Engineer: The target is the archaeal tRNA(fMet)-specific endonuclease VapC: MGKGSERMEKPKIIDTSALYPLVKKMGRQITDIAKELTILDLTWYELGNVLVKAAIREEIKKLGEVAQVWREILSAMKTEKVREIEEVAQLAKKDRLTYYDAAYIYKASKMNLKLITEDQELKNRYPELCISINEL

The starting nanobody, numbered sequentially along the chain, is: EVQLVESGGGLVQPGGSLRLSCAASGRSFSTFRIGWFRQAPGQEREFVALINWITGDTDYSDSAKGRFTISRDNAKNTVYLQMNSLKPEDTGVYFCAATSPGSNEPDYWGQGTQVTVSS

Folding the sequences together gives this model.
Amino acid sequence: MGKGSERMEKPKIIDTSALYPLVKKMGRQITDIAKELTILDLTWYELGNVLVKAAIREEIKKLGEVAQVWREILSAMKTEKVREIEEVAQLAKKDRLTYYDAAYIYKASKMNLKLITEDQELKNRYPELCISINEL
Amino acid sequence: EVQLVESGGGLVQPGGSLRLSCAASGRSFSTFRIGWFRQAPGQEREFVALINWITGDTDYSDSAKGRFTISRDNAKNTVYLQMNSLKPEDTGVYFCAATSPGSNEPDYWGQGTQVTVSS
Repeated sequence: MGKGSERMEKPKIIDTSALYPLVKKMGRQITDIAKELTILDLTWYELGNVLVKAAIREEIKKLGEVAQVWREILSAMKTEKVREIEEVAQLAKKDRLTYYDAAYIYKASKMNLKLITEDQELKNRYPELCISINEL
Repeated sequence: EVQLVESGGGLVQPGGSLRLSCAASGRSFSTFRIGWFRQAPGQEREFVALINWITGDTDYSDSAKGRFTISRDNAKNTVYLQMNSLKPEDTGVYFCAATSPGSNEPDYWGQGTQVTVSS
């Protein structure tokens, strides 16, 4: 169970930059903590795009099978929607974020959850809100 | 670390108004929920109001609702508590407090500013 017990104490939101390498690191053990992880509807699209790019680069041979495994993994996590377009857009403009990054930041703050991310710019801008995989 | 400096306290008559300010500084203070607690003589600190800096969401105690308004000024890194229709029961030391993401307990406190509501 290792690091899982520390993460099981508090739920966290995770973006694609951290989710992809975390699952690759943990393999099947991700299922032990998946219910404590929150993703966005956006995360499904971003992850899908990651898989497509990897397949085009010939890093994935059986895209359908790999995608099915990822679908099962994502389905075990809590998926949240971000409907606060006014608040998210204003945050994105103020902090010069993409709308997509601002959606993660906004939702993490709204839910009072830390954001697991490997995006260095987000970690630098929001050091108390953002944590990396190594901090889990 | 977050630093919080309150100002704006003073003596005011019942029914009057006062605006408290909390100047916030330090690394990533804007990720905190920032608000006000107050402590009357012989009493424990009680929650008054808070604002989530990122989302703008506010929350108020029952005694504050309808009379007090919390707001923020991003340009000045300052949180305000506008207190209207003040009553003698509102007398006390008002503390600015900051709660970090993922926590429900304040991590940082200001030194406090005295509010006295008296004839």

All structures and binding outcomes here are computational estimates, and none has been measured.

What happens when the binder takes S28T and N104G together?

Analyst: S28, in CDR1, rests against the target's P127, and N104, in CDR3, hydrogen-bonds to the target's N112. The pair is predicted to destabilize the complex severely, and no reliable binding mode emerges. Threonine adds a branch and glycine removes a hydrogen-bonding amide, so either could be responsible.

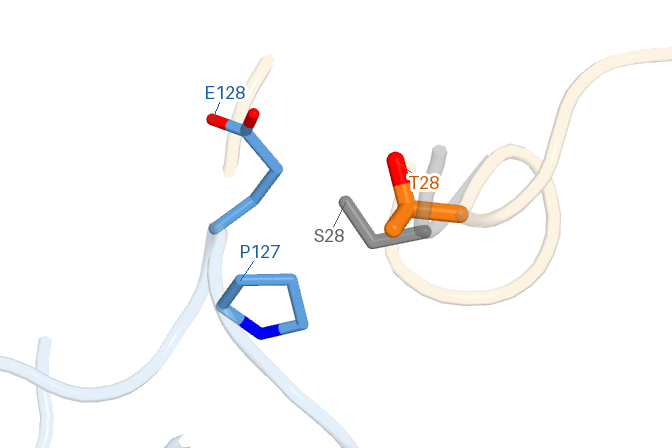
The S28T swap near P127 and E128, with the old side chain gray, the new one orange and target residues blue. The close-ups each come from a single predicted structure, whose polar contacts are dashed; some don't hold up in repeat predictions, and the text doesn't count them.

Engineer: What about S28P with S103M?

Analyst: S28 again starts beside the target's P127, while the backbone of S103, in CDR3, hydrogen-bonds to the target's N112. Predicted affinity is far lower, and the binder's placement becomes uncertain. Proline could constrain CDR1, or methionine could crowd CDR3, but this variant cannot separate the two.

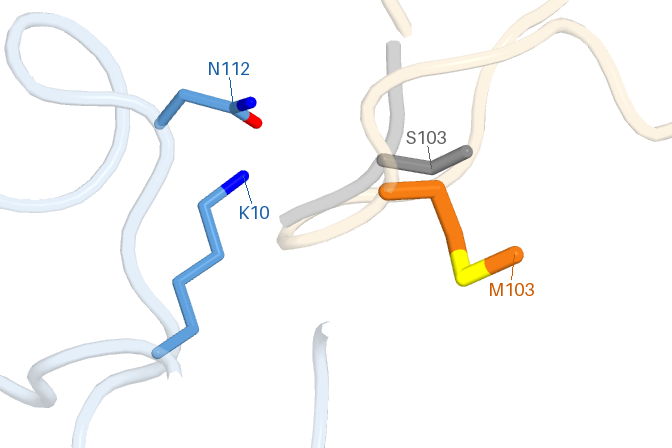
The S103M swap with the target's K10 and N112.

Engineer: How does S100Y fare?

Analyst: S100, in CDR3, only grazes the target's N112. Tyrosine is predicted to weaken binding sharply, leaving no dependable pose. A lightly touching residue need not have space around it, and the ring may simply not fit.

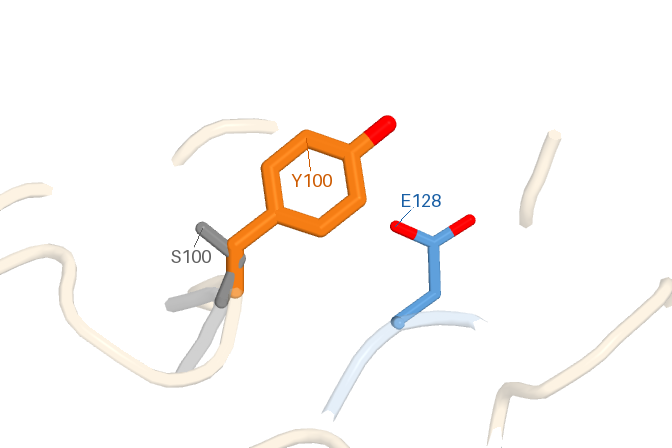
The S100Y swap with the target's E128.

Engineer: And S28T combined with R33P?

Analyst: Both sit in CDR1, with S28 against the target's P127 and R33 hydrogen-bonded to its N112. This variant is predicted to diminish binding greatly and has no trustworthy docked structure. Proline cannot supply arginine's hydrogen bond and may distort the backbone, though the threonine could also contribute.

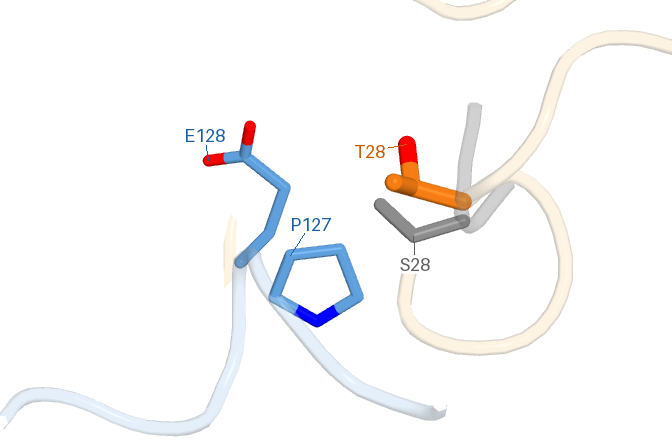
The S28T swap beside the target's P127 and E128.

Engineer: What does P101W do?

Analyst: P101, in CDR3, lies against the target's E128 and L129. With tryptophan, predicted affinity is much lower and the binding mode is unresolved. Proline probably offers a compact contact and a stiff loop, both of which the large indole would give up.

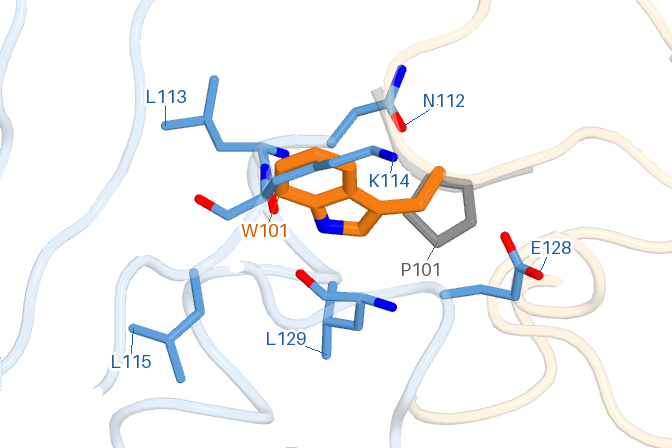
The P101W variant laid onto the earlier design's pose, with the target's N112, L113, K114, L115, E128 and L129.

Engineer: What if the only swap is R33S?

Analyst: R33 hydrogen-bonds to the target's N112. Shortening it is predicted to destabilize the complex badly, and the binder finds no convincing position. Serine is probably too short to reach N112. Since this swap stands alone, it suggests that the arginine itself matters.

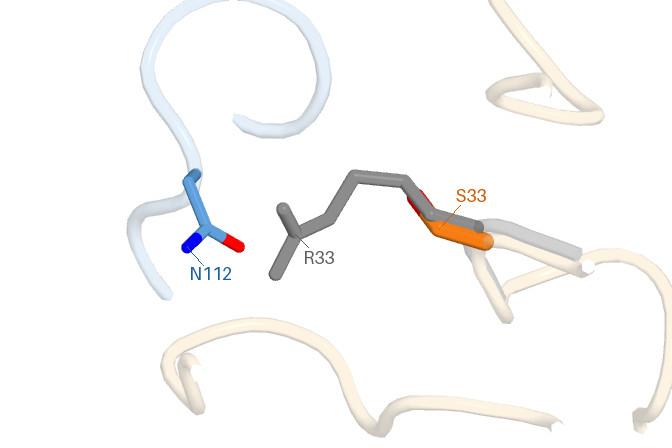
The R33S swap with the target's N112.

Engineer: How about G102S?

Analyst: The backbone of G102, in CDR3, hydrogen-bonds to the target's K10 and N112. Serine is predicted to weaken binding, less drastically than the earlier swaps, though the pose is again unreliable. Glycine may allow a close approach or a backbone bend that even a small side chain hinders.

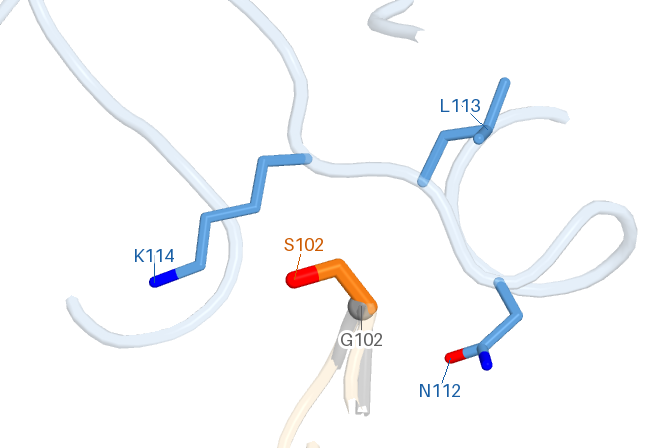
The G102S swap with the target's N112, L113 and K114.

Engineer: Over in CDR2, what comes of I54H?

Analyst: I54 sits against S109 on a target helix. Predicted affinity is far lower with histidine, and no clear arrangement forms. A flat, polar ring may fit this helical surface less well than a branched hydrocarbon.

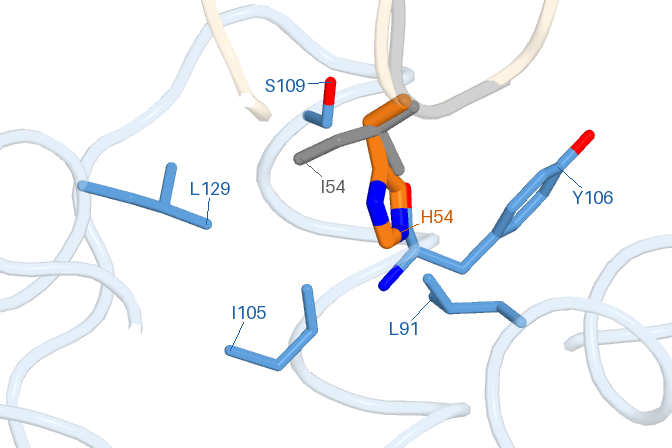
The I54H variant laid onto the earlier design's pose, with the target's L91, I105, Y106, S109 and L129.

Engineer: What do D57T and P101L do together?

Analyst: D57, in CDR2, touches the target's K110 and forms a salt bridge with it, while P101 contacts the target's E128 and L129. The combination is predicted to diminish binding heavily, with no credible pose. Threonine lacks the charge for that bridge and leucine lacks proline's rigidity, so neither can be singled out.

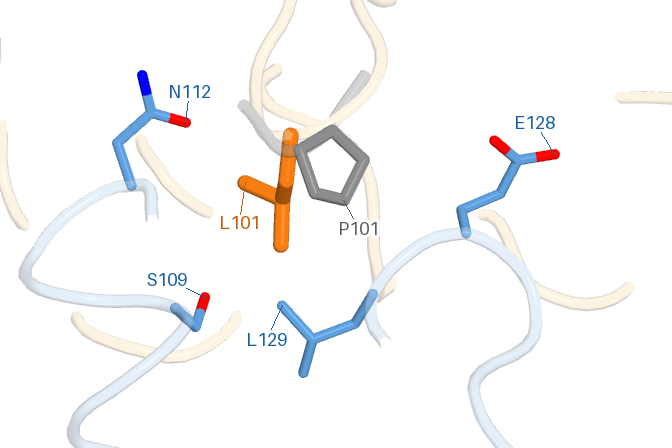
The P101L swap with the target's S109, N112, E128 and L129.

Engineer: And I54P?

Analyst: This again replaces the isoleucine against the target's S109. It is predicted to destabilize the complex strongly, and the placement is uncertain. Proline is nonpolar but shorter and restricts the backbone. Together with the histidine result, that suggests the site depends on isoleucine's shape as well as its hydrophobicity.

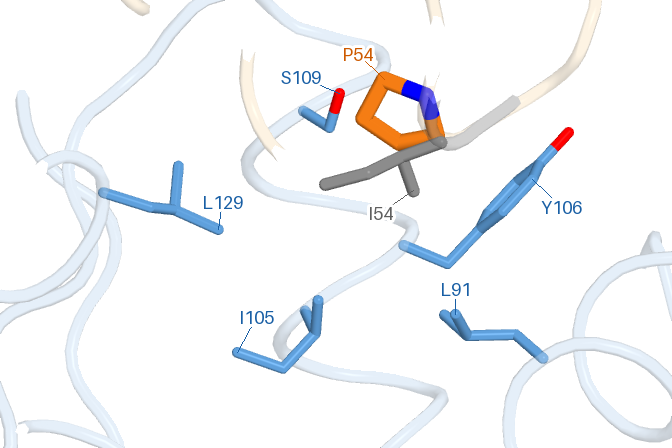
The I54P variant laid onto the earlier design's pose, with the target's L91, I105, Y106, S109 and L129.

Engineer: What happens with S103N?

Analyst: S103 meets the target's N112 through a backbone hydrogen bond. Asparagine is predicted to strengthen binding, and this variant becomes the best design so far. The same backbone bond persists and no new contact appears, so the contacts don't explain the gain. Asparagine often suits turns and might steady the loop.

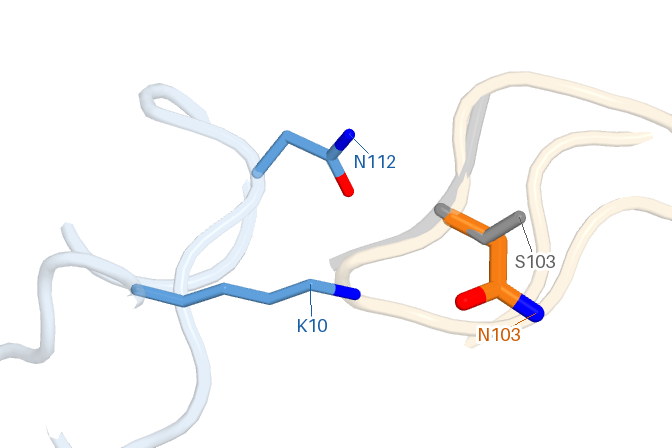
The S103N swap with the target's K10 and N112.

Engineer: With N103 in place, what does F32H do?

Analyst: F32, in CDR1, leans against the target's E128. Predicted affinity is essentially unchanged, so the swap is not kept. Histidine maintains that contact and adds a hydrogen bond to E128, as does the binder's S100. A polar ring suits a carboxylate, but the new bonds may only repay the cost of displacing water.

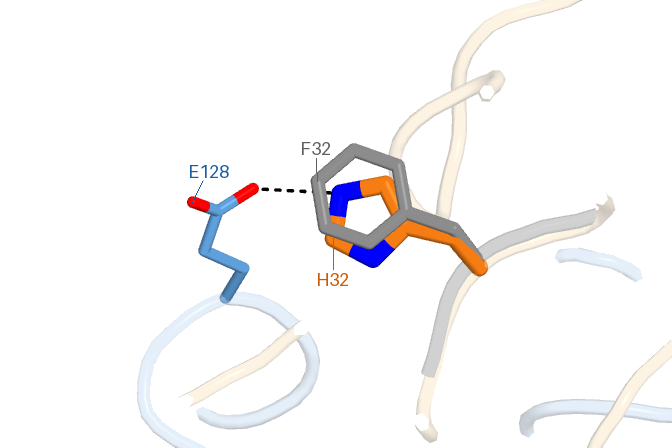
The F32H swap with the target's E128.

Engineer: What about F32H together with D107S?

Analyst: F32 contacts the target's E128, while D107, in CDR3, has no lasting contact with the target. The pair is predicted to boost binding, and both swaps join N103 in the best design so far. H32 stays against E128, and S107 remains out of steady contact. The binder's S28 and S100 gain hydrogen bonds to E128, and its R27 gains one to the backbone of the target's N124.

Since F32H alone was neutral, D107S appears to make the difference, at least alongside histidine. Removing a negative charge may ease the approach to E128, although that would be an indirect effect.

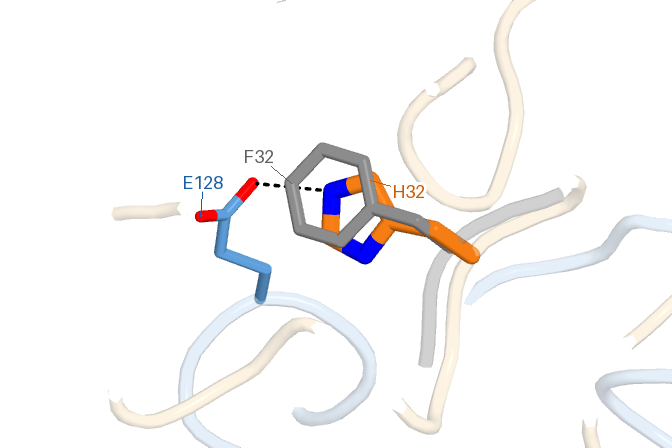
The F32H swap beside the target's E128.

Engineer: How does S28G fare with N103S?

Analyst: S28 now touches the target's P127 and E128 and hydrogen-bonds to E128, while N103's backbone bonds to the target's N112. Predicted affinity stays about level, and neither swap is carried forward.

G28 just brushes P127, and S103 keeps the backbone bond. The binder's T31 gains a hydrogen bond to P127's backbone, and its I54 trades the target's Y106 for L91 and I105. The binder's H32 and Y108 no longer lie against E128. These gains and losses may cancel.

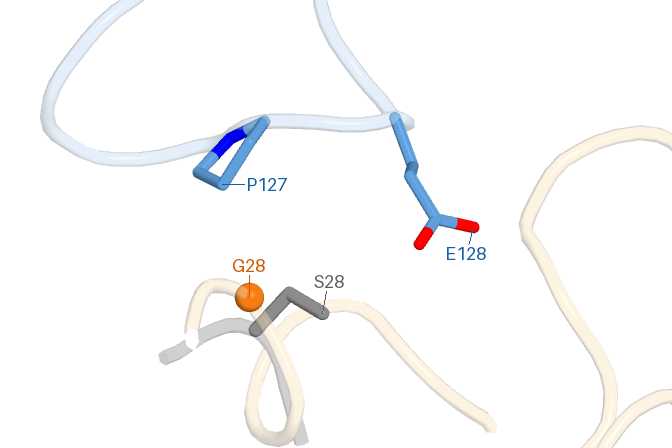
The S28G swap with the target's P127 and E128.

Engineer: What is the effect of G102H?

Analyst: In the best design so far, G102's backbone hydrogen-bonds to the target's N112. Histidine is predicted to weaken binding drastically, with no settled pose. Serine was also unfavorable here, which supports the idea that this spot has little tolerance for a side chain.

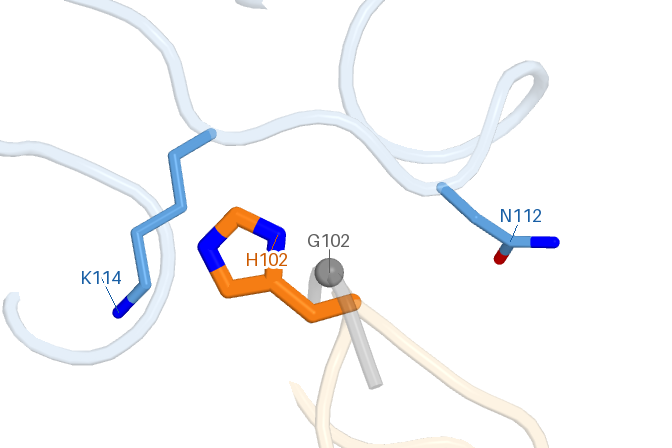
The G102H swap with the target's N112 and K114.

Engineer: And I54R with P101G?

Analyst: I54 rests on the target's Y106 and S109, and P101 on its E128 and L129. Together the swaps are predicted to destabilize the complex greatly, and the binder cannot be placed reliably. Arginine brings a long, charged chain to a site that has favored isoleucine, while glycine removes proline's ring and loosens CDR3. Either or both could be at fault.

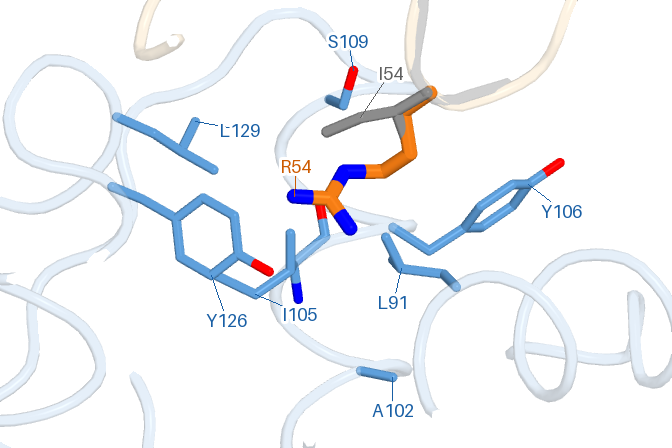
The I54R swap, its variant laid onto the earlier design's pose, with the target's L91, A102, I105, Y106, S109, Y126 and L129.

Engineer: What does S28M do alone?

Analyst: S28 contacts the target's P127 and E128 and hydrogen-bonds to the latter. Predicted affinity is much lower with methionine. M28 touches only P127. The binder's R27 loses P127, H32 loses its contact with E128, and Y108 loses its hydrogen bond to E128, while I54 picks up the target's L91. Glycine was tolerated in a paired swap, so added bulk displacing neighbors seems a likelier cause than the missing hydroxyl alone.

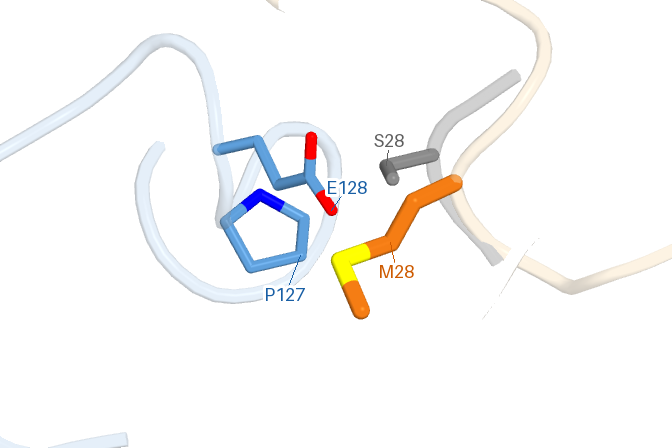
The S28M swap with the target's P127 and E128.

Engineer: What comes of T31Y?

Analyst: T31, in CDR1, lies against the target's Y126 and L129. Tyrosine is predicted to strengthen binding, making this the best design so far. Y31 keeps those contacts, extends to the target's E128 and hydrogen-bonds to its backbone. The binder's P101 also gains a backbone hydrogen bond to the target's K114. Meanwhile, the binder's S28 no longer nestles against P127 and E128, and its T55 leaves the target's S109. The ring probably covers this partly hydrophobic loop more fully than threonine can, outweighing those losses.

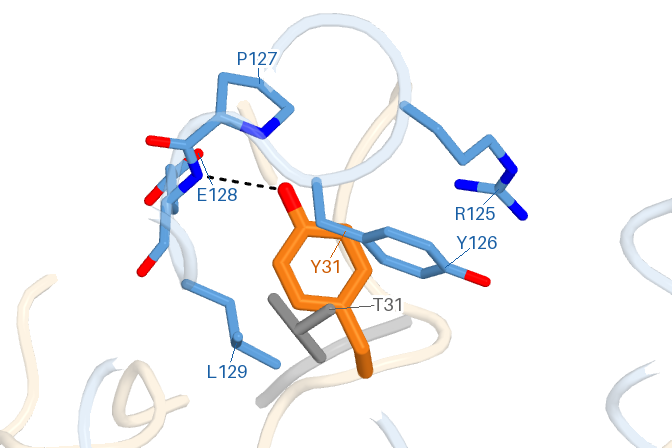
The T31Y swap with the target's R125, Y126, P127, E128 and L129.

Engineer: Which design is best overall?

Analyst: The one carrying T31Y, F32H, S103N and D107S. Its predicted affinity is far higher than the starting nanobody's, and its interface is modelled with confidence.

Its sequence is: EVQLVESGGGLVQPGGSLRLSCAASGRSFSYHRIGWFRQAPGQEREFVALINWITGDTDYSDSAKGRFTISRDNAKNTVYLQMNSLKPEDTGVYFCAATSPGNNEPSYWGQGTQVTVSS

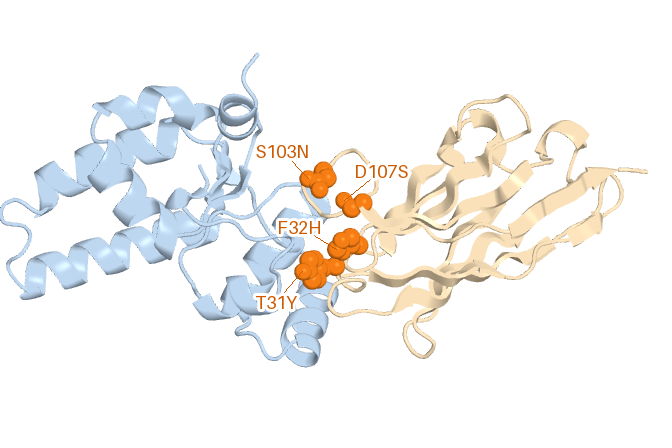
The whole final complex, with the target pale blue, the binder pale orange and side chains that differ from the start as orange spheres.

Engineer: So what does this target want from a binder?

Analyst: Along the target's loop from Y126 to L129, the predictions favor tyrosine at binder position 31 and a compact proline at 101. The target's E128 is surrounded by hydrogen-bond donors, namely the binder's S28, H32, S100 and Y108 and the backbone of E1. Histidine at 32 is predicted to help only when paired with uncharged serine at 107.

At the target's N112, they favor the long reach of the binder's R33 and backbone hydrogen bonds from CDR3, with glycine at 102 and asparagine at 103, although serine there is tolerated alongside G28. On the helix bearing the target's Y106, S109 and K110, they favor isoleucine at binder position 54. The binder's N52 hydrogen-bonds to S109 and its D57 pairs with K110, though neither is tested alone.

The predictions disfavor bulky side chains at binder positions 28, 100 and 101, shortening R33 to serine, replacing G102, and histidine or proline at 54. Among these variants, position 31 is the only place where a much larger side chain is predicted to boost binding.